Designing a minibinder for an FCP1 homology domain

The binder covers a surface of loops and short helical stretches on an FCP1 homology domain-containing protein from Oxalobacteraceae, where acidic side chains lie among nonpolar patches and exposed backbone. The 93-residue minibinder meets it with its second helix and three strands. Every structure and outcome here is a prediction, with no experimental measurement behind it.

Target sequence: MRVILALDFDGVLHSIHGAAFEHLRRFESILRQFPEVDVVVSSSWRETYAWEDILSYFSKDLHPRFIGPTPVLSVDSQQYPAHVRYLEIRKFLADSGRDPHRWIALDDDVSLFPPMCGELVLCDAKKGLDAATARLLRKRLWQLQKIGT

Starting binder: DEILREVERLLREAKRLFRRLIREDKLGDLFQIHRRLKRKILELRERVKGRPVKSLYRYFRDRGSGSLVFKLRVYFVDDRGRDRVKRLRVREN

Predicted complex (target, then binder):
């Protein structure tokens, strides 16, 4: 089974103070290094832009690697949402018949995931996917690749 | 209630930001909206010094009207220890 990377945009592909998509090339370089990784888009952008518009930001050779958005879960409770982004990613995996243990989330908001979520590679929103976080992401992807068939 | 007042302030600031971007015809660059809102959320979290605050926001196009709709929900625990949510919904028109 291929590895799933759940990709957020804001605070990941660009910092909150930086230029739009300033880390896009770095992210794409990582995808090229790990050809068995598919991307699912978890960003709130998936609710605003059509899928084709989202794809248009990425290099055309990588478009087949982008397999769709995560489902949007409605939370109408008066209580704190229980890890809503995590649940959206988990629903995608279940709905697509993919391995629930072979995925990474690249995201800047820890509050949307369970405490100590091992699948989360957390960006600092002020930096995004900087060199240190990219090195951690590469390490995690390499580890997941080794435990696959 | 200090955190309640700070959350209500965030909602007012987010509404004002969205209305300004509409007036300035800058809604075509969704990156600017998302980044500026994210900054305001992080500023709130700093002001409340790590008290639990979660935010969910969405922008979508209403299929009937084509209008952009902005929704923001902020979940927090107030000074009495009660779980609270405050909601904002703003339309382009």
């Amino acid at each position: 089974m291929r590895v799933i990377l759940a990709l957020d945009f804001d605070g990941v592909l660009h910092s909150i103070h930086g230029a739009a998509f300033e880390h896009l090339r770095r992210f794409e370089s990582i995808l090229r290094q790990f050809p068995e990784v598919d991307v699912v888009v978890s960003s709130s952008w998936r609710e605003t832009y059509a899928w084709e518009d989202i794809l248009s930001y990425f290099s055309k050779d990588l478009h087949p690697r982008f397999i769709g958005p995560t489902p949007v879960l409605s939370v109408d409770s008066q209580q704190y949402p229980a890890h809503v982004r995590y649940l959206e990613i988990r629903k995608f995996l279940a709905d697509s018949g993919r391995d629930p243990h072979r995925w990474i989330a690249l995201d800047d908001d820890v509050s949307l995931f369970p405490p100590m979520c091992g699948e989360l590679v957390l960006c600092d929103a002020k930096k995004g996917l900087d060199a240190a976080t990219a090195r951690l992401l590469r390490k995690r992807l390499w580890q997941l690749q080794k435990i696959g068939t | 209630d200090e955190i309640l007042r700070e959350v209500e302030r965030l909602l007012r600031e987010a509404k004002r930001l969205f209305r300004r971007l509409i007036r300035e015809d800058k809604l075509g660059d969704l990156f600017q909206i998302h980044r500026r809102l994210k900054r305001k959320i992080l500023e709130l979290r700093e002001r409340v010094k790590g008290r639990p605050v979660k935010s969910l926001y969405r922008y979508f196009r209403d299929r009937g009207s084509g209008s952009l709709v902005f929704k923001l929900r902020v979940y927090f625990v107030d000074d009495r220890g009660r779980d609270r949510v405050k909601r904002l919904r703003v339309r382009e028109n």

1. Q: Binder R58, in strand 1, forms a salt bridge with target E47 and a hydrogen bond to the L73 backbone, while binder D83, in strand 3, touches target Y80. Do R58F and D83N together make the binder stick better?

A: No, predicted binding is far worse. No reliable pose emerges, so contacts cannot explain the result, and neither substitution can be blamed alone.

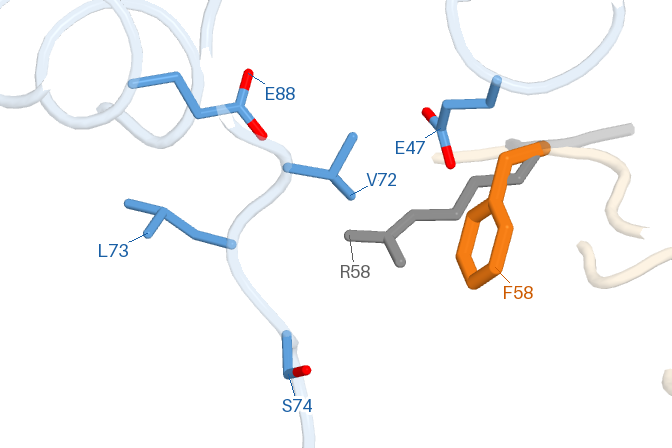
R58F is shown with the old side chain gray, the new one orange, and target E47, V72, L73, S74 and E88 blue. The close-ups each come from a single predicted structure, whose polar contacts are dashed; the discussion ignores those that don't recur across predictions.

2. Q: Binder V53, in strand 1, grazes target Y80. Would V53L strengthen the grip?

A: No, predicted binding stays roughly where it was. Leucine makes no lasting target contact, suggesting a peripheral position.

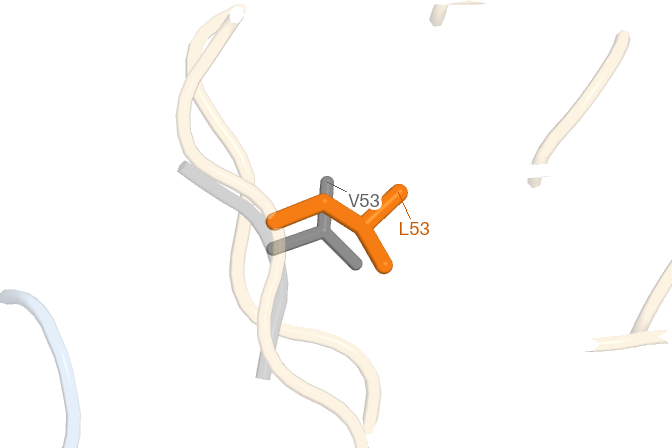
V53L is shown with no target residue near enough to draw.

3. Q: Binder R84, in strand 3, brushes target Q78. Does R84Q make the association less stable?

A: No, computed stability is about the same. Glutamine loses a contact that probably contributes little. The starting binder remains the best design so far.

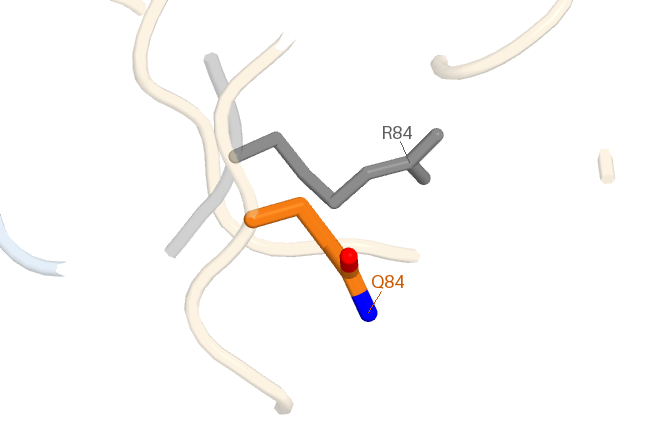
R84Q is shown with no target residue within drawing range.

4. Q: Binder D25, in a loop, has no regular target partner, while binder R73, in strand 2, touches target V75 and hydrogen-bonds to its backbone. True or false: D25G with R73Y would boost affinity.

A: True, predicted affinity rises, and both are kept. Glycine has no regular partner either, and tyrosine only skims target V75 and S77. Elsewhere, binder F31 reaches target A19 and binder Y75 bonds to the target S77 backbone, but binder R45 loses its salt bridge. Neither substitution can be credited alone.

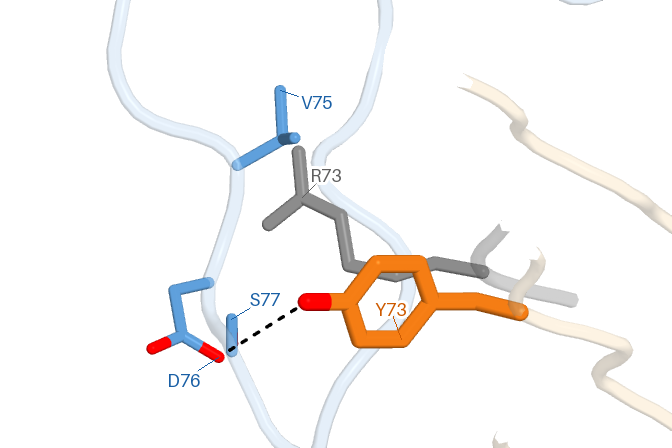
R73Y is shown beside target V75, D76 and S77.

5. Q: Binder Y75, in strand 2, lies against target Q79 and Y80 and hydrogen-bonds to the S77 backbone. What happens to binding with Y75W?

A: Predicted binding increases, and W75 is kept. Tryptophan rests on target V75 and Y80, its larger ring plausibly spanning them better. Binder R45 also regains its salt bridge to target D109 and bonds to S111.

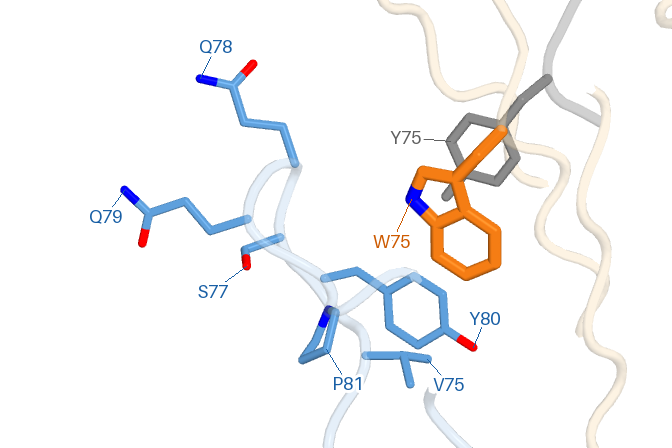
Y75W is shown among target V75 and S77 through P81.

6. Q: Binder R35, in helix 2, touches target I16 and H17 and hydrogen-bonds to the backbone of I16, H17 and G18. Would R35H be worth keeping?

A: No, modelled binding declines. Histidine still touches target I16 and H17 but bonds only to I16. It probably lacks the reach and hydrogen-bond donors to follow this loop as arginine does.

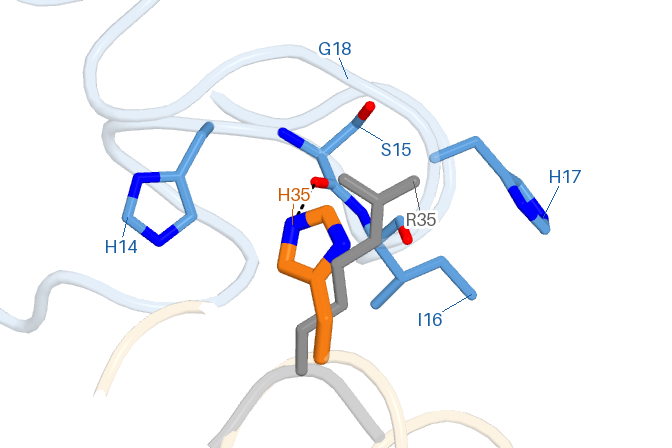
R35H is shown along target H14 through G18.

7. Q: Binder Y59, in strand 1, leans on target T48 and shares a backbone hydrogen bond with it. Does Y59L make the binder stick better?

A: Yes, predicted binding improves, and L59 is kept. Leucine still touches target T48, which now also bonds to binder H34, while binder F31 gains contacts with target F21 and Y49. The smaller side chain may let helix 2 settle differently, although binder H34 loses target D10.

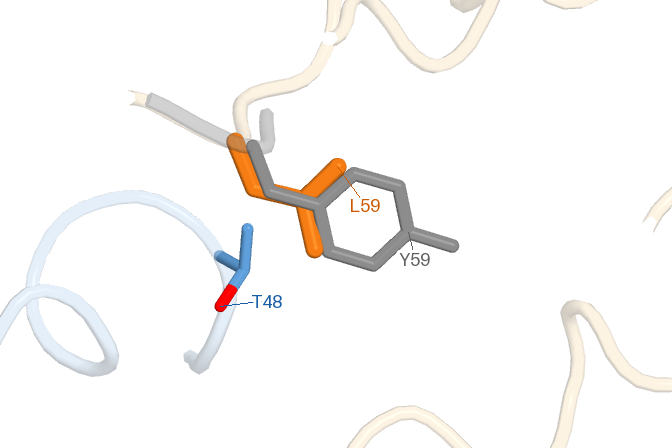
Y59L is shown beside target T48.

8. Q: Binder Y57, in strand 1, touches and hydrogen-bonds to target S44. Would Y57N strengthen the grip?

A: No, the predicted grip weakens. Asparagine only grazes target S44 and seems too short to preserve the bond.

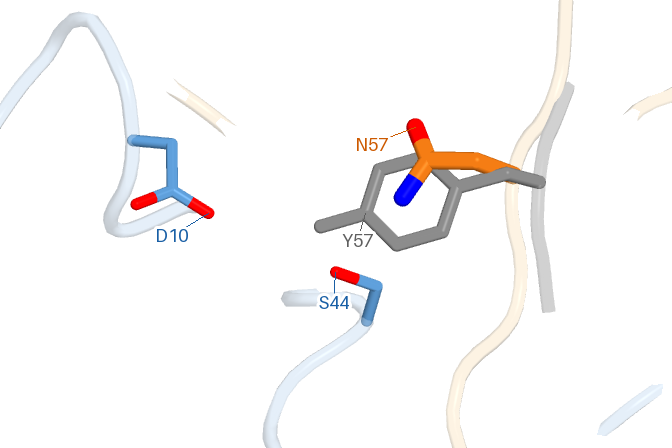
Y57N is shown with target D10 and S44.

9. Q: Binder K54, in strand 1, touches target S111 and hydrogen-bonds to the P81 backbone. Does K54Y make the association less stable?

A: Yes, computed stability falls. Tyrosine lies against target Y80 and S111 without the backbone bond, and binder K71 loses its salt bridge to target D76. The bulky ring may displace the neighboring strand.

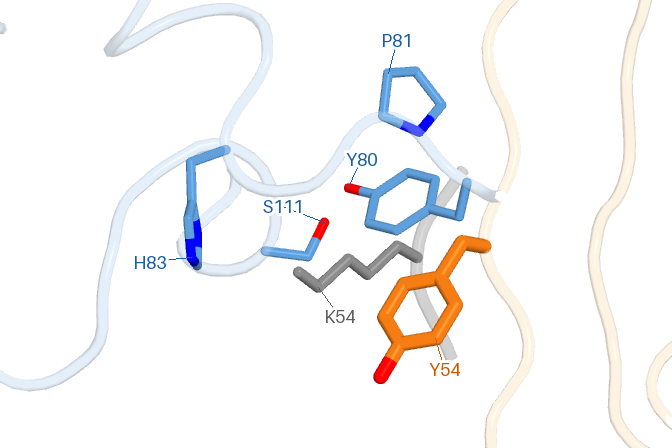
K54Y is shown with target Y80, P81, H83 and S111.

10. Q: Binder W75 now contacts target V75, Y80 and P81 and hydrogen-bonds to the Q78 backbone. True or false: W75Y would boost affinity.

A: False; predicted affinity drops. Tyrosine touches target Q79, Y80 and P81 but misses V75 and the backbone bond, and binder K71 and Y73 lose their bonds to target D76. As in variant 5, the larger ring appears to suit this loop better.

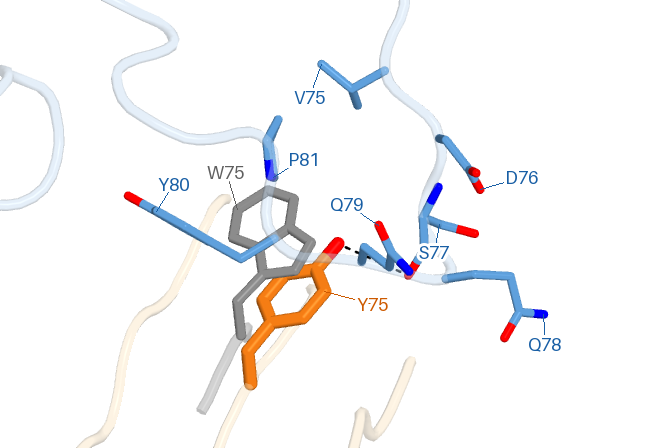
W75Y is shown along target V75 through P81.

11. Q: Binder Y73, in strand 2, now rests against target V75 and D76 and hydrogen-bonds to the latter. What happens to binding with Y73D?

A: Modelled binding decreases. Aspartate scarcely reaches target V75, and binder K71 loses its salt bridge to target D76. Lost ring contact and repulsion from that acidic residue are both plausible causes.

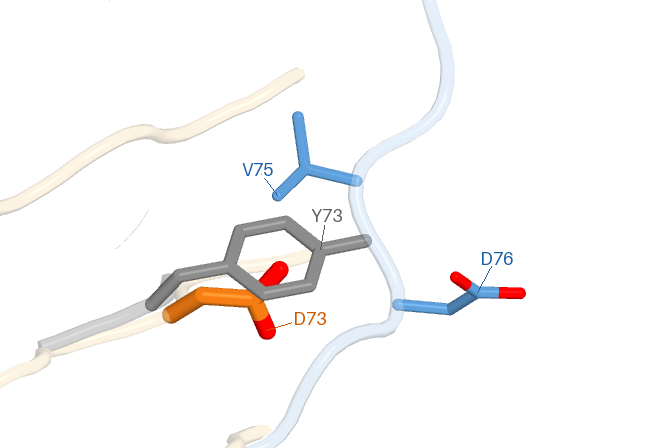
Y73D is shown beside target V75 and D76.

12. Q: Binder L30, in helix 2, sits against target T48 and Y49. Would L30F be worth keeping?

A: Not especially; predicted binding barely changes, and L30 stays. Phenylalanine meets the same residues, so its extra bulk apparently adds little.

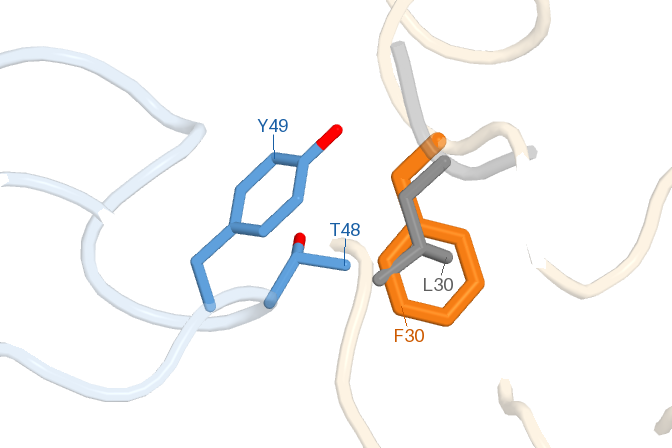
L30F is shown beside target T48 and Y49.

13. Q: Binder K54 still touches target S111 and bonds to the P81 backbone. Does K54V make the binder stick better?

A: Yes, predicted binding improves, and V54 is kept. Valine gives up the hydrogen bond and nestles against target P81 and S111. Since tyrosine also loses that bond but fares worse than lysine, compact nonpolar fit may be what matters. Valine's preference for strands could also help.

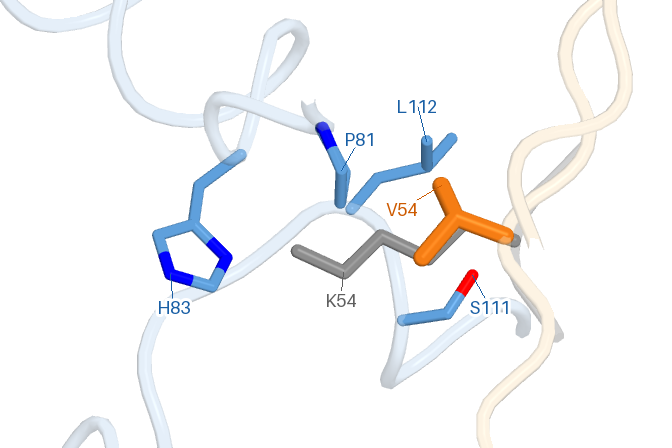
K54V is shown with target P81, H83, S111 and L112.

14. Q: Binder F31, in helix 2, contacts target H14, A20 and W45 and makes a backbone hydrogen bond with Y49. Would F31A strengthen the grip?

A: No, predicted binding holds roughly level, and F31 stays. Alanine retains the target W45 contact and the backbone bond. Binder R35 gains contacts along target H14, S15 and I16, perhaps offsetting the missing ring.

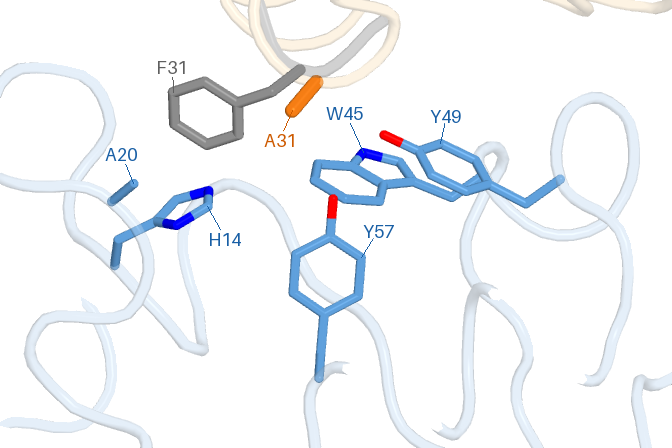
F31A is shown with target H14, A20, W45 and Y49.

15. Q: Binder R58 now forms salt bridges with target E47 and E88 and bonds to the L73 backbone, close to the target's like-charged R46. Does R58N make the association less stable?

A: Yes, computed stability falls sharply. Asparagine touches and hydrogen-bonds to target E47, but the salt bridges and backbone bond disappear. A long, positive side chain seems important despite target R46, which also fits variant 1.

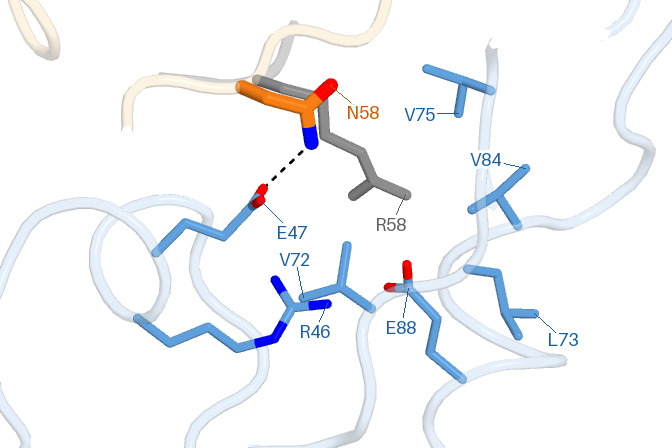
R58N is shown with target R46, E47, L73, E88 and their neighbors.

16. Q: Binder R39, in helix 2, lies against target I16 and H17 and hydrogen-bonds to the I16 backbone. True or false: R39A would boost affinity.

A: False; predicted affinity stays level, and R39 remains. Alanine hardly reaches either residue, but binder R35 and K38 gain bonds to the backbone of target I16 and D10, respectively, which may compensate.

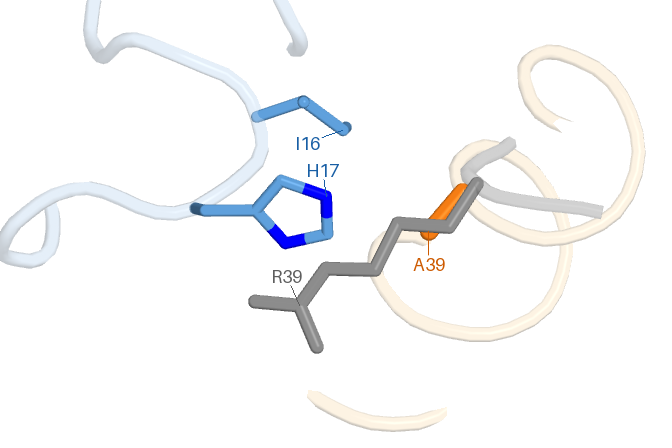
R39A is shown beside target I16 and H17.

17. Q: Binder K38, in helix 2, touches target I16 and forms a salt bridge with D108. What happens to binding with K38V?

A: Predicted binding decreases. Valine touches target D10 instead. Trading a charge pair for a nonpolar group beside an acid is the likely cost.

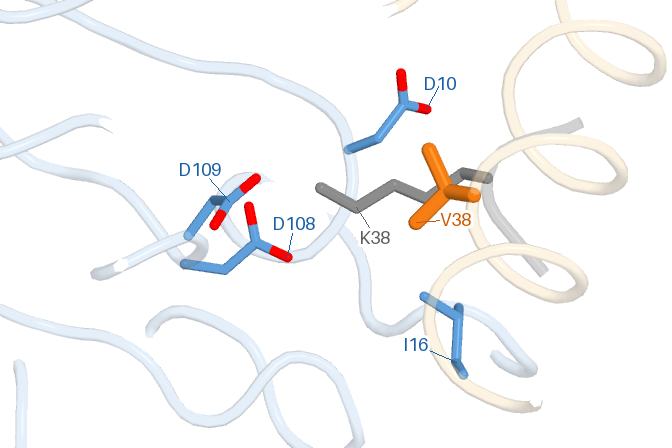
K38V is shown with target D10, I16, D108 and D109.

The best design overall is variant 13, which carries D25G, K54V, Y59L, R73Y and Y75W. It is predicted to bind far better than the start, with a confidently modelled interface.

Final binder: DEILREVERLLREAKRLFRRLIREGKLGDLFQIHRRLKRKILELRERVKGRPVVSLYRLFRDRGSGSLVFKLYVWFVDDRGRDRVKRLRVREN

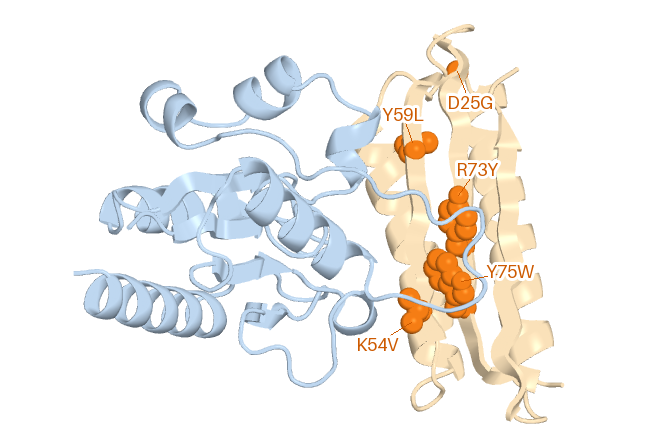
The final complex is shown with the target pale blue, the binder pale orange, and side chains that differ from the start as orange spheres.

The predictions favor long, positive binder side chains facing the target's acids and exposed backbone: above all R58 at target E47 and E88, then K38 at target D108 and R35 along the loop around target G18. They favor aromatics that combine close contact with hydrogen bonding: binder Y57 at target S44, Y73 at target D76, and W75 across target V75, Y80 and P81. On strand 1, they prefer valine at binder position 54 and leucine at 59.

Binder positions 30, 31, 39, 53 and 84 each tolerate the substitution tried, without predicted gain. The models argue against tyrosine at 54, an acid at 73, a smaller ring at 75, and shorter, neutral replacements at 35, 38, 57 and especially 58.